Variants of a nanobody against a RelE/StbE family toxin

The target was a bacterial RelE/StbE family addiction module toxin: MKYTITYTKAFKKDFKKLSPKDQEHTLEILTRLANGESLEPKYKDHALKGEYANCRDCHIRPDLVLIYRYNDDFLELVAMRISSHSEVF

The starting nanobody, numbered sequentially like the target, was: QVQLVETGGGLVQPGGSLRLSCTASGFTFGSPVMHWVRQAPGKGLEWLSGIYSDGGSTFYADSVKGRFTISRDNAKNTLYLQMNSLQPDDTAVYFCAKLKVNIDIQPQLYWGQGTQVTVSS

The two are predicted to dock like this:
């Protein structure tokens, strides 16, 4: 993989609440992002602003949002949150 | 006991085509994504392609994009890889794979015993 994935404590707590299907789907998307792949438009992958500056948002499904960031200095992808839109924002 | 069995490998001439199959057992074949990977002699694993459970969302490594087509038949628990325009550097053992769901480690795959594809010049 191009990037090593790191999971925050908040992400791990969020992840445990997901269904098995959502867990697998989330890890598949993280793996693609860690390989440096661009996601299809349906995932709405985009940069965030304000308090989440340097983070990105991607929709695993319409109401399941992955918040993540790249740390290019260490070739690292940090998975920050995985939760419903209302819980993150 | 996840079990993946690849078939359809063989010897093919450069420019030729081959269709690989992978039969899954030990779990319901409803995994969100299935993958094909390969290992050339003396090299590490190379990821080739993935396909979502809906059969419509597909992904390819640049090295095979346009030449290989992934598909799945969920009713038969079977994954396919259609390989066209094969070249000698496609020679490898080909594996089907699925992601292990474990966030205590970096992403890793379950994979089968593989099927040999040899493209002779």
């Amino acid at each position: 993989m191009k990037y090593t994935i790191t999971y925050t404590k908040a992400f791990k707590k969020d992840f445990k609440k997901l269904s098995p299907k959502d867990q697998e789907h989330t890890l598949e998307i993280l793996t693609r992002l860690a390989n440096g792949e661009s996601l299809e438009p349906k995932y709405k992958d985009h940069a965030l602003k304000g308090e989440y500056a340097n983070c990105r948002d991607c929709h695993i499904r319409p109401d399941l949002v992955l918040i993540y960031r790249y740390n290019d200095d260490f070739l690292e992808l940090v998975a920050m949150r995985i939760s419903s839109h209302s819980e993150v924002f | 006991q996840v079990q993946l069995v690849e078939t359809g490998g063989g010897l093919v001439q450069p420019g030729g085509s081959l269709r690989l199959s992978c039969t899954a057992s030990g779990f319901t074949f409803g995994s969100p994504v299935m993958h094909w990977v390969r290992q050339a002699p003396g090299k590490g694993l190379e990821w080739l392609s993935g396909i979502y459970s809906d059969g419509g969302s597909t992904f390819y490594a640049d090295s095979v994009k346009g030449r290989f087509t992934i598909s799945r038949d969920n009713a038969k628990n079977t994954l396919y890889l259609q390989m066209n325009s094969l070249q000698p550097d496609d020679t490898a053992v080909y594996f089907c794979a699925k992601l292990k769901v474990n966030i205590d480690i970096q992403p890793q795959l379950y994979w089968g015993q593989g099927t040999q594809v040899t493209v002779s010049s």

All structures and effects on binding described here were computational predictions, not laboratory measurements.

The first trial made L99K in CDR3, where leucine rested against target L27 and E28. Introduced into this binder, the mutation was a large setback for predicted binding, and the starting design remained the current lead. No reliable complex emerged, perhaps because lysine's charge was costly to bury beside a target leucine.

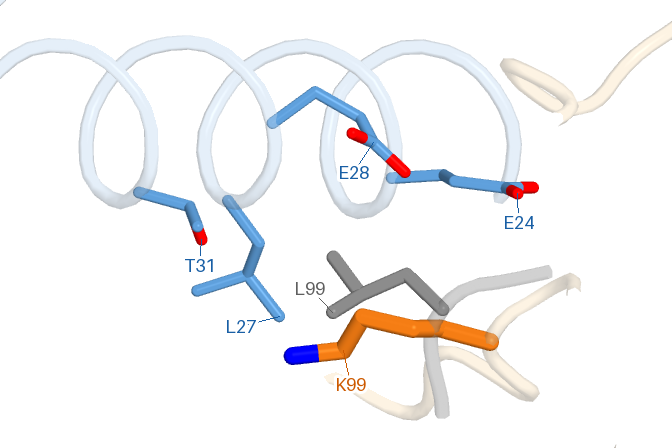
L99K overlaid on the earlier pose near target L27 and E28, with the old side chain gray, the new one orange and target residues blue. Only one of the repeated predictions is pictured each time, with dashes for its possible hydrogen bonds; some don't hold up in repeat predictions, and the text doesn't count them.

The second trial paired S57D in CDR2 with L109Y in CDR3. The serine hydrogen-bonded to target K42, while the leucine had no consistent partner. With both adopted, the target was predicted to be held more tightly, and this variant became the current lead. Binder D57 formed a salt bridge with target K42, and Y109 grazed target E28 and T31. Charge pairing seemed the likelier contributor, although neither mutation was tested alone.

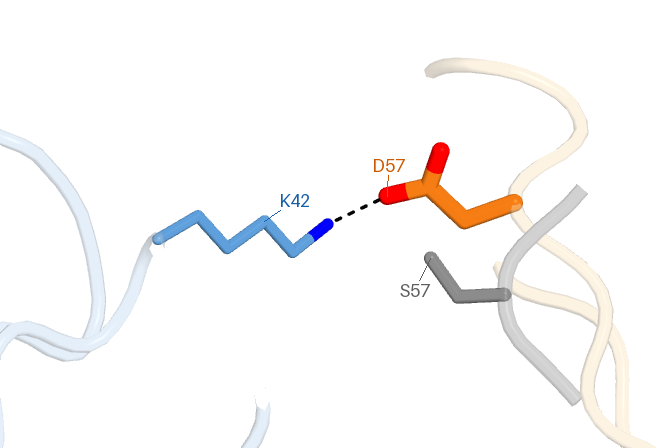
S57D beside target K42.

The third trial combined F59V in CDR2, where phenylalanine lay against target E40, with V101I in CDR3, where valine met target F15, E24 and L27. With these in place, modelled binding stayed about level, and the current lead was kept. Binder V59 only brushed target E40, while I101 retained valine's partners, suggesting room there for a slightly larger hydrophobic residue.

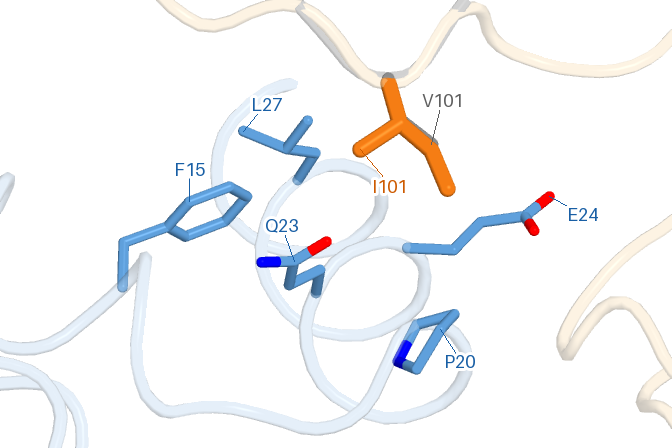
V101I among target F15, E24 and L27.

The fourth trial introduced V33F in CDR1 and Q106E in CDR3. The valine touched target E28; the glutamine lay against target I5 and hydrogen-bonded to its backbone. The computed consequence was weakened binding, and the pair was dropped. Binder F33 additionally reached target H25, but E106 made no stable contact and neighbouring P107 lost target I5 and T31, suggesting that this stretch of CDR3 had loosened.

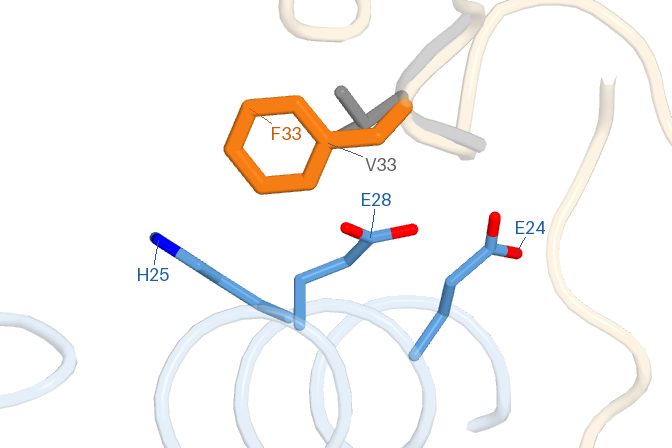
V33F beside target H25 and E28.

The fifth trial tested Q106E alone, at the same contact with target I5. It was expected to lower affinity sharply and gave no dependable binding mode. Glutamate lacks glutamine's amide hydrogen-bond donor, which the target backbone probably required. The contacts did not explain why the loss had been milder alongside V33F.

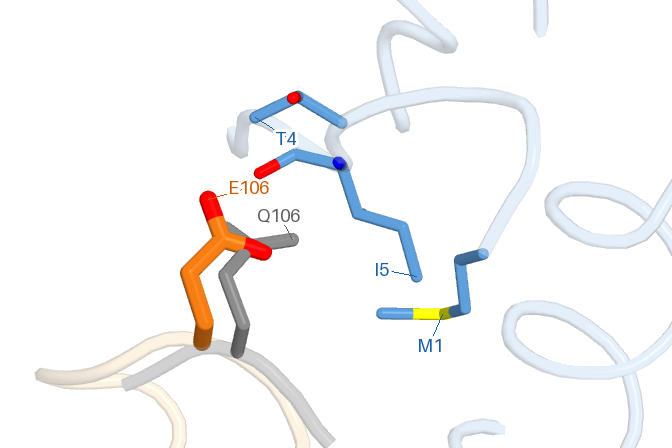
Q106E near target M1, T4 and I5.

The sixth trial joined P32H, at a CDR1 proline touching target E24, with I103G, at a CDR3 isoleucine nestled among target Y7, K12, F15 and L27. In prediction, the mutant looked like a long step backward and could not be placed with confidence. Glycine plausibly left a largely hydrophobic patch uncovered, though the histidine may also have contributed.

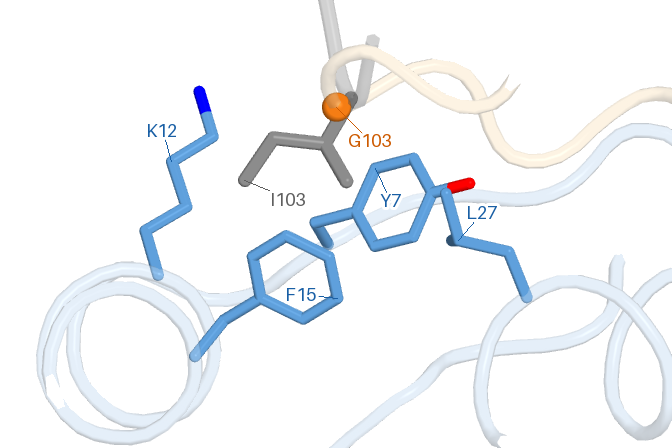
I103G overlaid on the earlier pose among target Y7, K12, F15 and L27.

The seventh trial made V33H and L99P. Both original residues contacted target E28, and the leucine also met target L27. Together the mutations were a severe setback for predicted binding, leaving no trustworthy structure. Proline may have distorted CDR3, or histidine may have fitted poorly in valine's place.

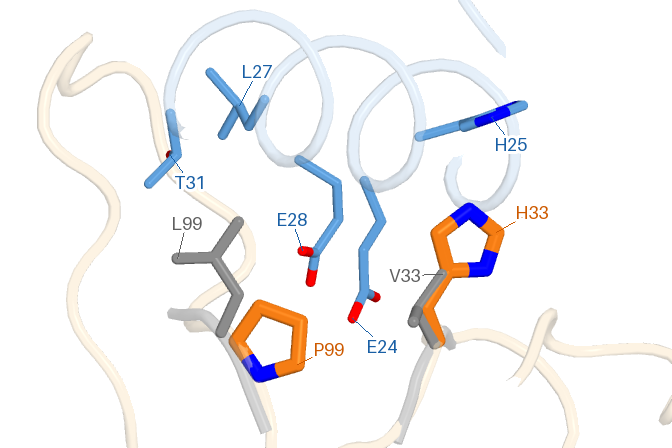
V33H and L99P overlaid on the earlier pose near target L27 and E28.

The eighth trial coupled I105L, at a CDR3 residue that skimmed target Y7, with Q106G, at the glutamine bonded to target I5. Were these adopted, the target was expected to be held far more weakly. The complex was too uncertain to interpret, but the result was consistent with a need for the glutamine amide.

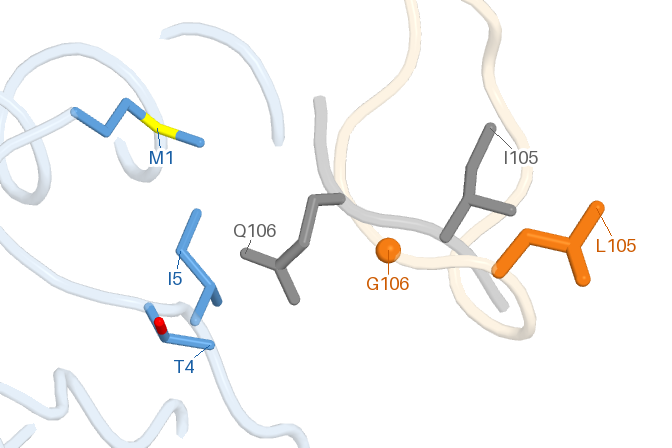
Q106G and I105L near target M1, T4 and I5.

The ninth trial made P107M in CDR3, where proline sat against target M1, I5 and T31. With methionine in place, computed binding fell steeply, so the second trial's variant remained the current lead. No convincing arrangement was found; the rigid ring had probably both shaped the loop and supplied a compact nonpolar contact.

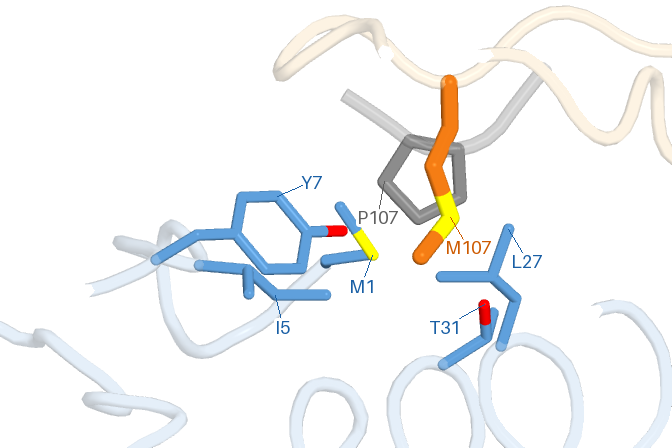
P107M overlaid on the earlier pose near target M1, I5 and T31.

The tenth trial combined F59Y, at the ring against target E40, with I103L, amid target Y7, K12, F15 and L27. The predicted consequence was strengthened binding, and both mutations entered the current lead. Binder Y59 kept its contact and added a hydrogen bond to target K42, while L103 retained isoleucine's partners. The new hydroxyl, a better fit from leucine's branching, or both could have been responsible.

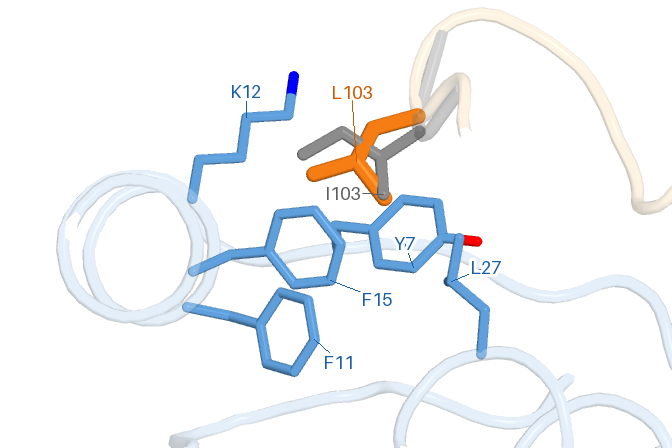
I103L among target Y7, F11, K12, F15 and L27.

The eleventh trial made V33I at the valine touching target E28. It was expected to leave affinity essentially intact and was not carried forward. Binder I33 gained contact with target H25 and a backbone hydrogen bond to target E24, but binder Y52 lost its hydrogen bonds to target H25 and Y43. These changes may have cancelled out.

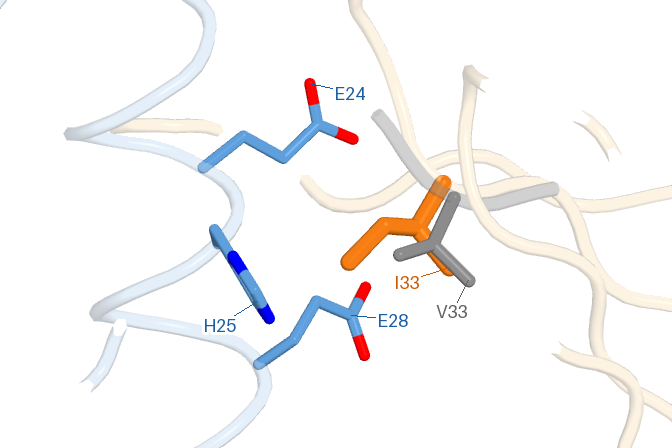
V33I beside target E24, H25 and E28.

The twelfth trial paired P32K with K98H. The proline now contacted target K21, E24 and H25, and the CDR3 lysine formed a salt bridge with target E24. As modelled, the mutant looked like a step backward. Binder K32 made its own salt bridge to that glutamate, while H98 had no lasting partner. The relocated charge apparently could not replace the original lysine and proline together.

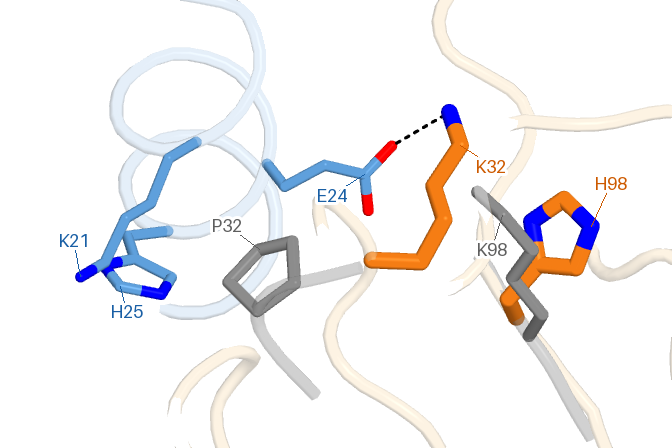
P32K and K98H near target K21, E24 and H25.

The thirteenth trial made P32R at the same proline and V101K at the valine against target F15, E24 and L27. Introduced together, they were a major setback for predicted binding, with no credible complex. A charge beside the target's phenylalanine and leucine was a plausible cause, although arginine's effect could not be separated.

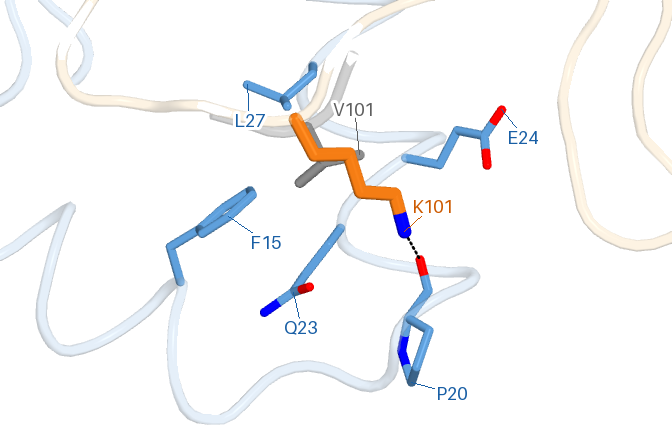
V101K near target F15, E24 and L27.

The fourteenth trial combined P32Y with Y52R, replacing that proline and the CDR2 tyrosine hydrogen-bonded to target H25 and Y43. With both adopted, the target was predicted to be held much more weakly, and the binder's placement became uncertain. Loss of the CDR2 ring and hydroxyl, or crowding in CDR1, might have accounted for this.

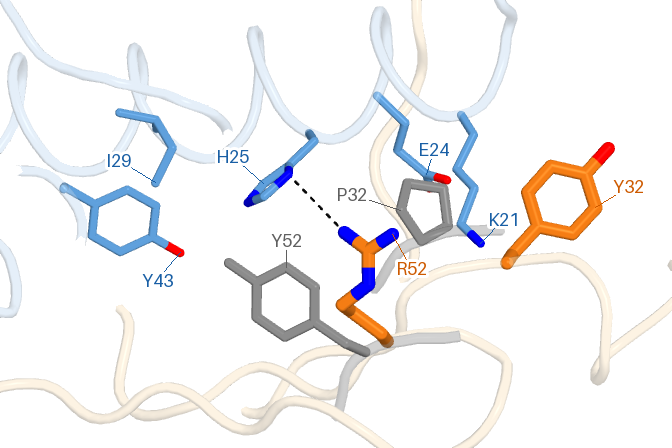
Y52R and P32Y near target K21, E24, H25 and Y43.

The fifteenth trial made S31D in CDR1, where serine hydrogen-bonded to target E24. With aspartate in place, modelled binding rose, and the variant became the current lead. Binder D31 lay against target P20 and K21 instead. Its negative charge may have suited the nearby lysine, although no salt bridge appeared.

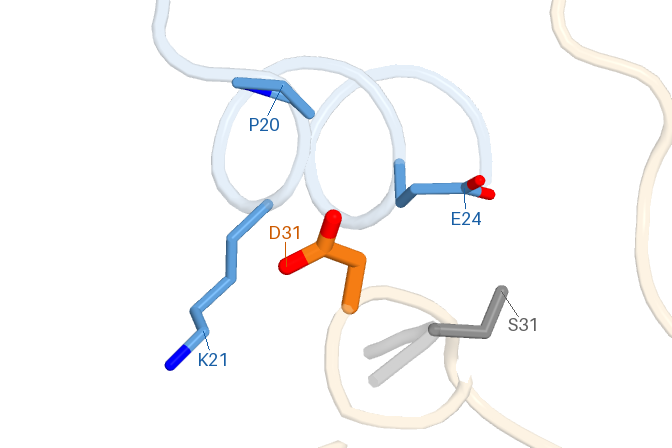
S31D beside target P20, K21 and E24.

The sixteenth trial made L103I and Y109F. The leucine now touched target F11 as well as Y7, K12, F15 and L27, and the tyrosine grazed target E28 and T31. The computed consequence was weakened binding, and neither was kept. Binder I103 lost target F11, F109 brushed only target E28, and binder D31 and Q106 lost target P20 and T4, respectively. Leucine may have filled its patch better, but that exchange was never isolated.

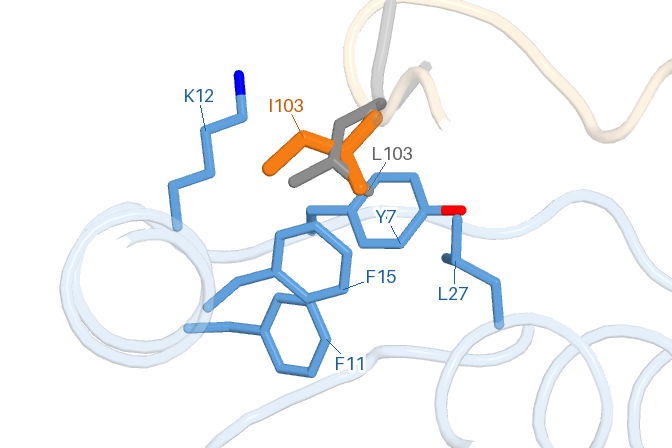
L103I among target Y7, F11, K12, F15 and L27.

The best design carried S31D, S57D, F59Y, I103L and L109Y, and was predicted to bind far better than the start, with a confidently modelled interface: QVQLVETGGGLVQPGGSLRLSCTASGFTFGDPVMHWVRQAPGKGLEWLSGIYSDGGDTYYADSVKGRFTISRDNAKNTLYLQMNSLQPDDTAVYFCAKLKVNLDIQPQYYWGQGTQVTVSS

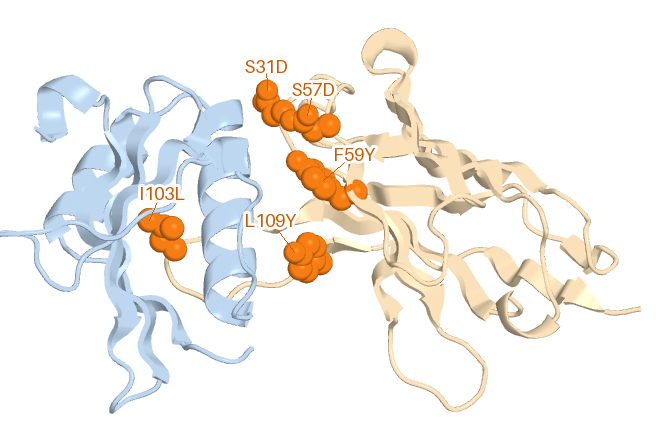
The final complex, with the target pale blue, the binder pale orange and side chains differing from the start as orange spheres.

Overall, the predictions favored a CDR3 that covered the target's nonpolar surface around F15 and L27 with aliphatic side chains: leucine at binder position 99, valine or isoleucine at 101 and probably leucine at 103. They also favored binder Q106 and P107 against the target strand at I5, one supplying an amide for the backbone and the other a compact ring.

Around this core, the preferred designs complemented the target's polar residues, placing binder D31 near target K21, binder D57 and Y59 at target K42, and binder K98 at target E24. Binder H35 hydrogen-bonded to target E28, and binder Y52 and S53 engaged the region of target H25 and Y43. Valine or isoleucine served at binder position 33. The predictions most clearly disfavored lysine at 99, glutamate at 106 and methionine at 107. On the weaker evidence of paired mutations, they also argued against a charge at 101, glycine at 103 or 106, and replacing binder P32, Y52 or K98.